# Charge and Loop Shape at an Antibody Interface with a DUF995 Protein

The site on this DUF995 domain-containing protein sets acidic and basic side chains close together across strands and loops. A binder charge that pairs with one residue may therefore be repelled by its neighbour.

Target sequence: MLAALVVFVTPAQGELSWRSVRGADLPALFVDHELADGVHYAYQFRSDGTFTGFNMGKAIRGTWRIAGDEFCWTQPRRAAAEECFDVERSGSSIRLLRDGYEAFSAALTPVKRPSREGSPQ

Starting antibody Fv: VH: EVQLQQSGAELVKPGASVKLSCKASGYTFTSFYMHWVKQRPGRGLEWIGRIRPLTDLEKYNLKFKSKATLTVDKPSSTAYMQLSSLTSEDSAVYYCARNSPEVPSVLKYWGQGTTLTVSS VL: QAVVTQESALTTSPGETVTLTCRSSTGAVTEGDEANWVQEKPRHLFTGLIGGTSNRVPGVPARFSGSLIGNKAALTITGAQTEDEAIYFCALRIPTQRVFGGGTKLTVL

Predicted structure:
């Protein structure tokens, strides 16, 4: 009810609207979705455990997986070290938490692409 | 000022359970993870796990997954750790701790510790 | 399970530079392991010093610094003081777990 009333993109949507996404729901949240902040980065996640995108105009690629209730990824610039995050969502908004701080705050939206063999997922 | 006030010392028998508490003040309780750490003399520190008070999401060190249960009570800003099936190996000082907002990988704020003695 | 290993004890003198190390059983310590250091003084007084390998917590004296040296994380105290006598624990994030070392007892004579 309040969510239907609240079309506000306001400070009042902060802490009260966030929910954890647990492990069983994490694959569907990321597969064939784009994580983007609209300013610095956009990453697209694939079912084969890879992702590609850009950060500050630089092409980025890496791997990702779900570990328990966490989203984990490996990027080349971090000496291949894996980073893991808890995932919280509010609508299409996503935040990734590491060690109790918000490491990423972005939108996670379906990747839309024309297909000659089938529909986007 | 951030403060973490832990419950008092416990003396319990093997096989029992105990519930330790950690009352937080001086910050928004739901905005930070609460961690729990075990210290035995001469054996350093062991991370037990942490809980996200806003969402109740827990994560445990695999060693403690069947030993510890982390919960919170949001209205009282209090975190709890229940330890089950106690043995002498559970005799230790237990801390709650919260990370630094400036350097999040660091547990900056620590409770005073609760001494648990498991003795027949 | 990963094991994090530290020197059990080190002795230094006031004004000396001393380096404590932190090794991982799973391989070389990297920036992604987010090495962090905590000081324990008597009566269970814990102070977080450094995290993210080298980031000093505000208020921690500048003589404390963190780095990667070889395959290990390191805490360096440049110009040790008598009040630095304490137990120092490192911890690593591996990769979804927080793993503490056994602690280094630093004596300043």
């Amino acid at each position: 009810m309040l969510a239907a009333l609240v079309v506000f993109v306001t400070p009042a949507q902060g802490e009260l609207s966030w929910r954890s996404v647990r492990g069983a729901d994490l694959p569907a949240l990321f597969v064939d979705h784009e994580l983007a902040d609209g300013v610095h980065y956009a990453y697209q996640f694939r079912s084969d455990g890879t992702f590609t995108g850009f950060n500050m105009g630089k092409a980025i690629r890496g791997t990702w997986r779900i570990a328990g209730d966490e989203f984990c990824w490996t990027q080349p610039r971090r000496a291949a070290a894996e980073e893991c995050f808890d995932v919280e969502r509010s609508g299409s908004s996503i935040r990734l938490l590491r060690d109790g701080y918000e490491a990423f705050s972005a939108a996670l939206t379906p990747v839309k692409r024309p297909s000659r063999e089938g529909s986007p997922q | 000022e951030v403060q973490l006030q832990q419950s008092g010392a416990e003396l319990v028998k093997p096989g029992a359970s105990v519930k330790l508490s950690c009352k937080a003040s001086g910050y928004t309780f739901t905005s930070f993870y609460m961690h729990w750490v075990k210290q035995r003399p001469g054996r350093g520190l062991e991370w037990i796990g942490r809980i996200r008070p806003l969402t109740d999401l827990e994560k445990y060190n695999l060693k403690f997954k069947s030993k510890a249960t982390l919960t919170v009570d949001k209205p009282s800003s209090t975190a709890y750790m229940q330890l089950s099936s106690l043995t002498s190996e559970d005799s230790a000082v237990y801390y709650c701790a919260r990370n630094s907002p400036e350097v999040p990988s660091v547990l900056k704020y620590w409770g005073q510790g609760t001494t648990l003695t498991v003795s027949s | 399970q990963a094991v994090v290993t530290q020197e059990s004890a080190l002795t230094t003198s006031p004004g000396e530079t001393v380096t404590l190390t932190c090794r991982s059983s799973t391989g070389a310590v990297t920036e992604g392991d987010e090495a962090n250091w905590v000081q324990e003084k008597p009566r269970h007084l814990f102070t977080g010093l450094i995290g993210g390998t080298s980031n000093r917590v505000p208020g921690v004296p500048a003589r404390f610094s963190g780095s990667l040296i070889g395959n290990k994380a390191a805490l360096t105290i440049t110009g040790a003081q008598t009040e630095d006598e304490a137990i120092y624990f490192c911890a690593l994030r591996i990769p979804t777990q927080r793993v503490f070392g056994g602690g280094t007892k630093l004596t300043v004579l």

All structures and binding outcomes here are computational estimates, and none has been measured. Numbering is sequential along each chain. HC and LC mark the binder's heavy and light chains, and unprefixed residues belong to the target. Each variant is made from, and compared with, the best design so far, called the parent.

## The light chain and the surface around Arg98 and Asp99

The first variant combines HC F32Y/K108L with LC E34G. Neither HC residue has a steady target contact, while LC Glu34 forms a salt bridge with Arg98, close to the like charge of Asp99. With these edits present, the binder's hold is predicted to loosen. LC Gly34 has no lasting partner, and HC Thr55 moves from Arg19 and Ser20 to Glu88. The missing salt bridge cannot be separated from indirect effects of the HC edits.

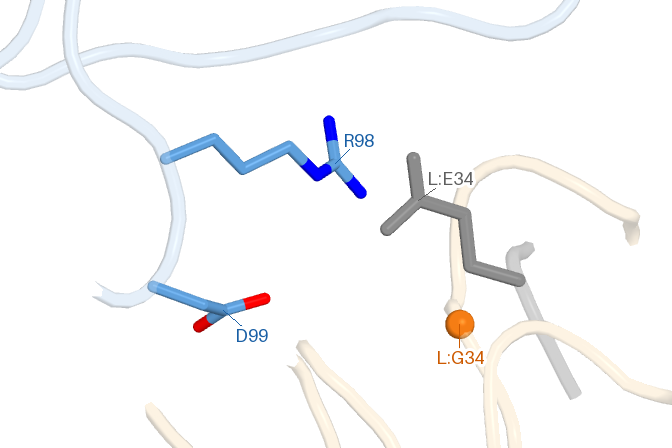
LC E34G beside Arg98 and Asp99, with the old side chain gray, the new one orange and target residues blue. Throughout, dashed lines are the polar contacts of just the one model drawn; some don't hold up in repeat predictions, and the text doesn't count them.

HC S105V with LC R93K/T96R alters both CDR3 loops. HC Ser105 grazes Asp99, LC Arg93 contacts Cys84, Arg98 and Asp99, and LC Thr96 rests against Glu70 and Cys84. In the model, the set appears to boost binding, and it becomes the parent. LC Lys93 retains a salt bridge to Asp99, while LC Arg96 hydrogen-bonds to the Ala67 backbone and pairs with Glu70, which HC Arg50 releases. These new polar contacts plausibly help despite nearby Arg65, although no edit is isolated.

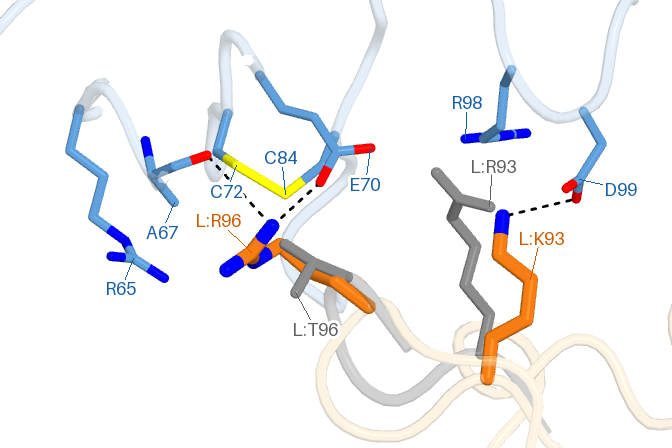
LC R93K/T96R among Arg65, Ala67, Glu70, Cys84, Arg98 and Asp99.

LC D33N neutralizes a CDR-L1 aspartate that has no steady target contact. The computed outcome for engagement is a large loss. No reliable binding pose emerges, and direct contacts do not explain why. The carboxylate may help organize its own loop.

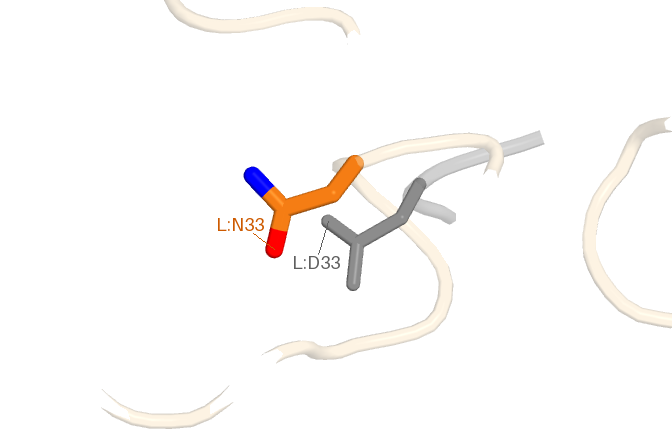
LC D33N, with no target residue close enough to draw.

HC Y33F/R52T with LC R98H replaces a tyrosine hydrogen-bonded to Asp86 and arginines paired with Glu88 and Asp99, respectively. With these edits, the modelled interaction is severely undermined. The complex cannot be placed with confidence, perhaps because several target carboxylates lose polar partners at once.

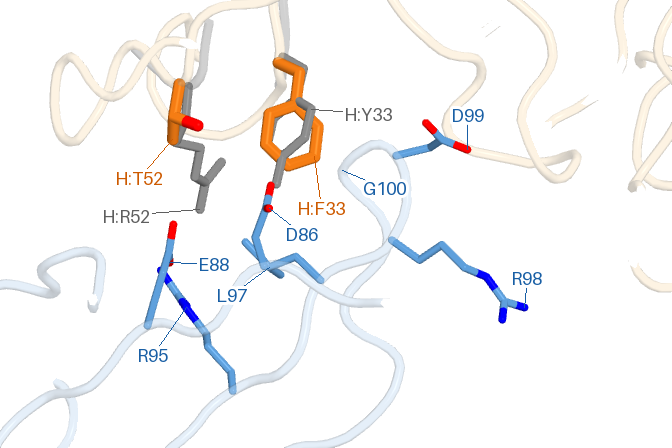
HC Y33F/R52T laid onto the parent's pose, near Asp86, Glu88, Arg95 and Asp99.

LC I94L moves a side-chain branch at a CDR-L3 position with no persistent target contact. The predicted consequence is much weaker binding. LC Leu94 also lacks a partner, and LC Arg96 loses its packing against Cys84. So small a contact change explains little, suggesting an effect on loop shape.

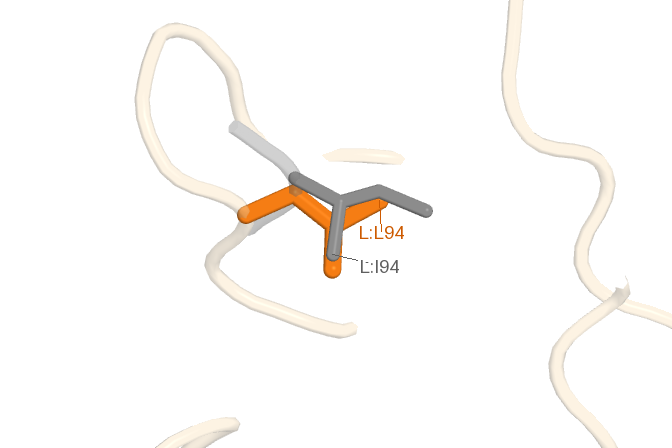
LC I94L, with no target residue within drawing range.

## CDR-H2 and the loops flanking the site

In HC T55S/P104Q/V105R, the original threonine contacts Arg19 and Ser20, the proline lies against Tyr101, and the valine skims Asp99. Given these edits, the binder's grip is expected to slacken. The pose shifts: HC Ser55 hydrogen-bonds to Glu88, HC Gln104 reaches Cys84 and Arg98, and HC Arg105 pairs with Glu70 as HC Lys59 lets go. The new contacts apparently fail to repay those displaced.

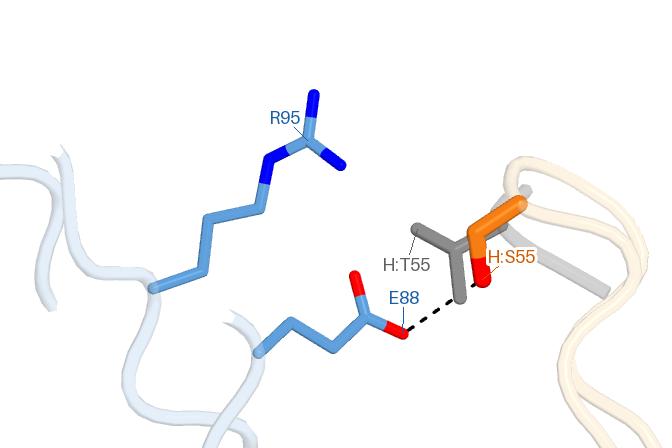
HC T55S near Glu88 and Arg95, with the parent laid onto the new pose.

HC D56F with LC T30F/E34G changes two peripheral residues, which brush Arg22 and Ala81 respectively, and the glutamate paired with Arg98. By computation, the combination appears to boost binding greatly, and it becomes the parent. LC Phe30 lies across Ala79, Ala80 and Ala81, HC His35 gains a hydrogen bond to the Asp99 backbone, and HC Phe56 remains marginal. An aromatic ring probably suits the small nonpolar alanines, and the LC Glu34 salt bridge seems dispensable in this setting.

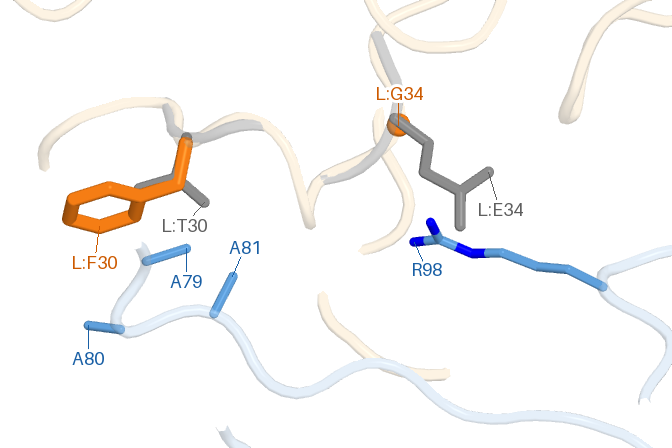
LC T30F/E34G near Ala79, Ala80, Ala81 and Arg98, with the earlier binder laid onto the new pose.

HC L54P replaces a leucine in glancing contact with Trp18, Glu88 and Arg95. The predicted result for engagement is a steep loss. No dependable pose is found, possibly because proline restricts the backbone and removes its amide hydrogen, distorting CDR-H2.

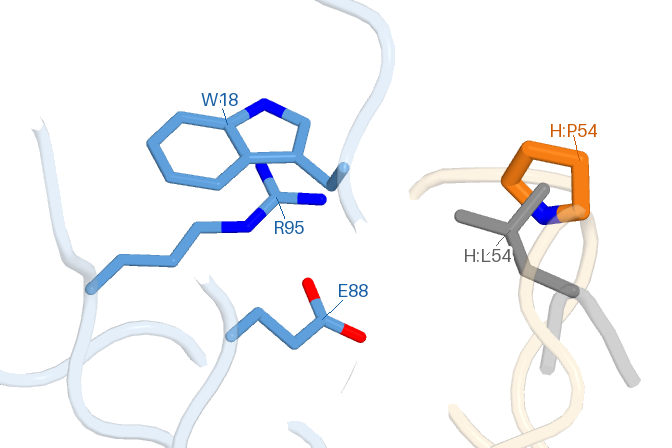
HC L54P beside Trp18, Glu88 and Arg95.

HC T55H/S100F/V105E alters the threonine at Arg19 and Ser20, a serine just reaching Tyr101, and a valine now resting on Arg98. These edits leave the computed interaction badly undermined. The pose becomes uncertain. Crowding by the larger rings could contribute, as could a new carboxylate near Asp99.

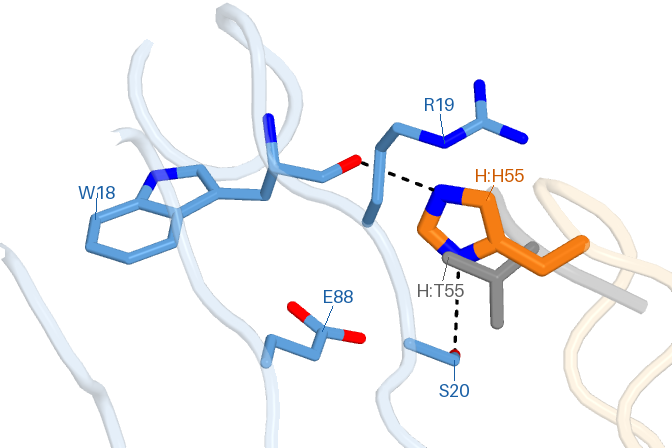
HC T55H near Trp18, Arg19, Ser20 and Glu88.

## The acidic patch at Glu70 and Asp86

LC G32A/D33Y/R96K changes a glycine whose backbone hydrogen-bonds to Arg98, an aspartate brushing Ala81 and Arg98, and the arginine spanning Ala67, Glu70 and Cys84. With this set in place, the hold is predicted to loosen sharply. No credible pose results. Lysine keeps the charge but may miss arginine's hydrogen-bond geometry, and either CDR-L1 edit could disturb that loop.

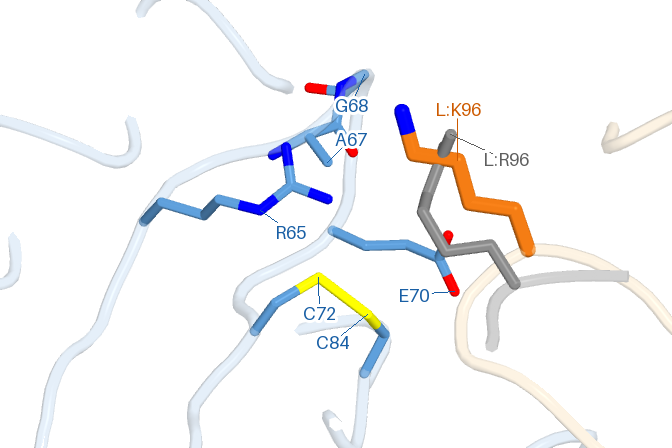
LC R96K laid onto the parent's pose, near Ala67, Glu70 and Cys84.

HC F56L/N99M with LC R96S replaces the phenylalanine near Arg22, an asparagine hydrogen-bonded to the Gly100 backbone, and the same arginine at Glu70. The calculation suggests that binding is severely compromised. Without a trustworthy pose, the loss of polar partners for Gly100 and Glu70 is only a plausible cause.

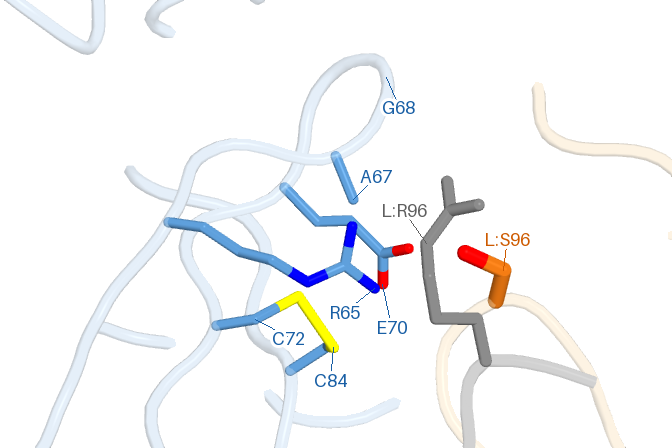
LC R96S laid onto the parent's pose, beside Ala67, Glu70 and Cys84.

HC R50N exchanges a CDR-H2 arginine, salt-bridged to Glu70, Asp86 and Asp99, for a short neutral amide. The modelled outcome is an improvement, and this variant becomes the parent. HC Asn50 only grazes Asp99, while HC Lys59 gains a salt bridge to Asp86. Because other basic binder residues serve these acids, removing the arginine may relieve crowding among positive charges.

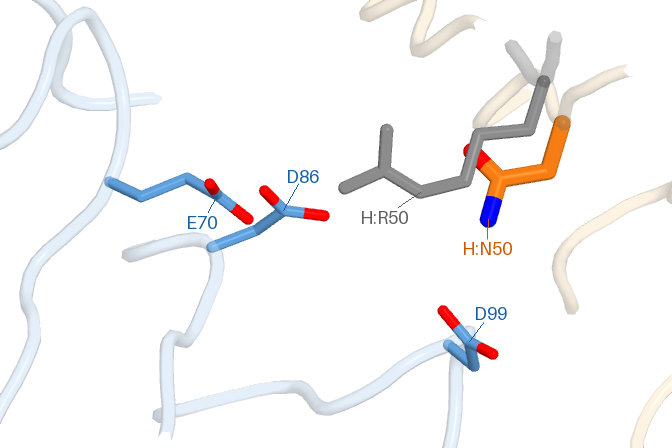
HC R50N near Glu70, Asp86 and Asp99.

## CDR-L1 and the target loop from Arg77 to Glu82

LC F30T restores the starting threonine where phenylalanine now covers Arg77, Arg78, Ala79 and Ala80. Owing to this edit, the predicted interaction is undermined. LC Thr30 reaches only Ala81, LC Pro95 leaves Glu82, and LC Arg96 loses its salt bridge to Glu70. This isolated reversal supports a contribution from the ring, probably through broad packing.

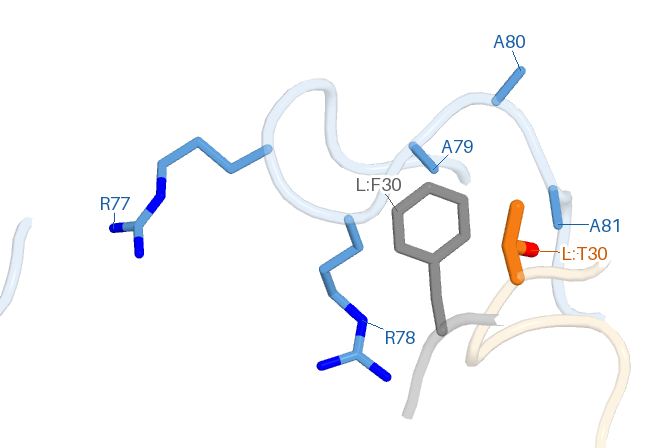
LC F30T beside the target residues from Arg77 to Ala81.

HC V103P/P104K with LC D33E changes two residues beside Tyr101 and an aspartate that now touches Ala79 and hydrogen-bonds to the Ala80 backbone. The expected consequence is greatly weakened binding. HC Lys104 still meets Tyr101, but LC Glu33 turns to pair with Arg98, HC Tyr33 loses packing against Asp86 and Leu97, and HC His35 loses its bond to Asp99. A new salt bridge seemingly cannot offset poorer seating elsewhere.

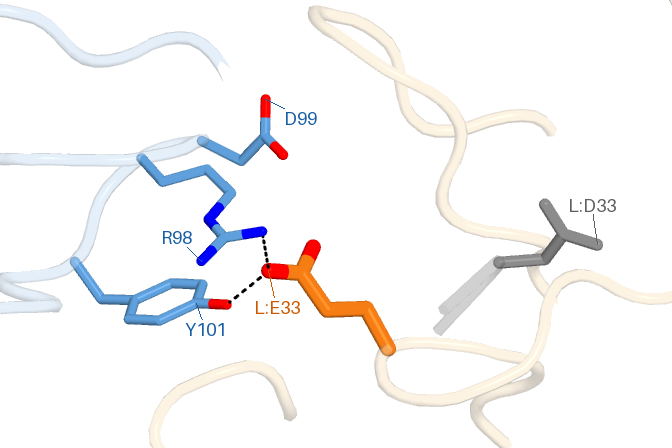
LC D33E near Arg98, Asp99 and Tyr101, with the parent laid onto the new pose.

HC R52Y with LC D33G/P95D replaces the arginine paired with Glu88, the aspartate at Ala79 and Ala80, and a proline lying against Glu82 and Cys84. With these edits, the modelled hold loosens drastically. No convincing pose remains. Lost charge pairing, greater loop flexibility and repulsion from Glu82 are all possible causes.

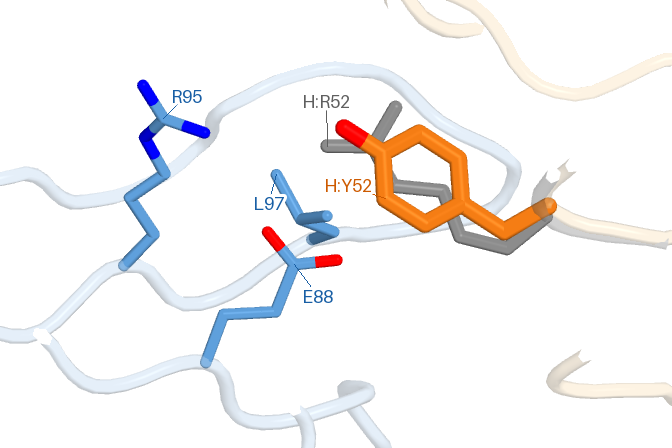
HC R52Y laid onto the parent's pose, near Glu88, Arg95 and Leu97.

## The interface as a whole

The best design is the HC R50N variant, which carries HC R50N/D56F/S105V and LC T30F/E34G/R93K/T96R. It is predicted to bind far better than the starting Fv, with a confidently modelled interface.

Final sequence: VH: EVQLQQSGAELVKPGASVKLSCKASGYTFTSFYMHWVKQRPGRGLEWIGNIRPLTFLEKYNLKFKSKATLTVDKPSSTAYMQLSSLTSEDSAVYYCARNSPEVPVVLKYWGQGTTLTVSS VL: QAVVTQESALTTSPGETVTLTCRSSTGAVFEGDGANWVQEKPRHLFTGLIGGTSNRVPGVPARFSGSLIGNKAALTITGAQTEDEAIYFCALKIPRQRVFGGGTKLTVL

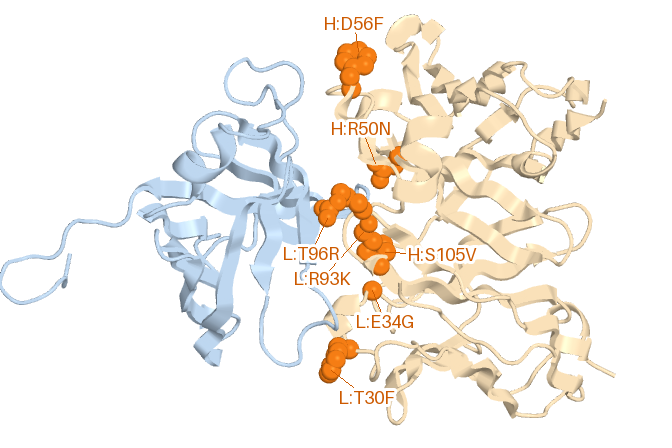
The final complex, with the target pale blue, the binder pale orange and side chains that differ from the start as orange spheres.

The predictions favor basic side chains distributed across the target's acids: HC Arg52 at Glu88, HC Lys59 at Asp86, LC Arg96 at Glu70, and LC Lys93 and LC Arg98 at Asp99. Amid these charges, they prefer neutral asparagine to arginine at HC 50. HC Tyr33, HC His35 and HC Asn99 supply hydrogen bonds to Asp86 and the backbone of Asp99 and Gly100. Packing comes from an aromatic ring at LC 30 against the Arg77 to Ala80 stretch, HC Leu57 against Arg22 and Asp86, HC Pro104 against Tyr101, and LC Pro95 against Glu82 and Cys84.

The predictions also favor keeping LC Asp33 and LC Ile94, where even conservative single edits are costly, and avoiding proline at HC 54. Combined edits that strip polar partners from Glu70, Glu88 or Asp99 fare badly too, although their individual costs remain unresolved.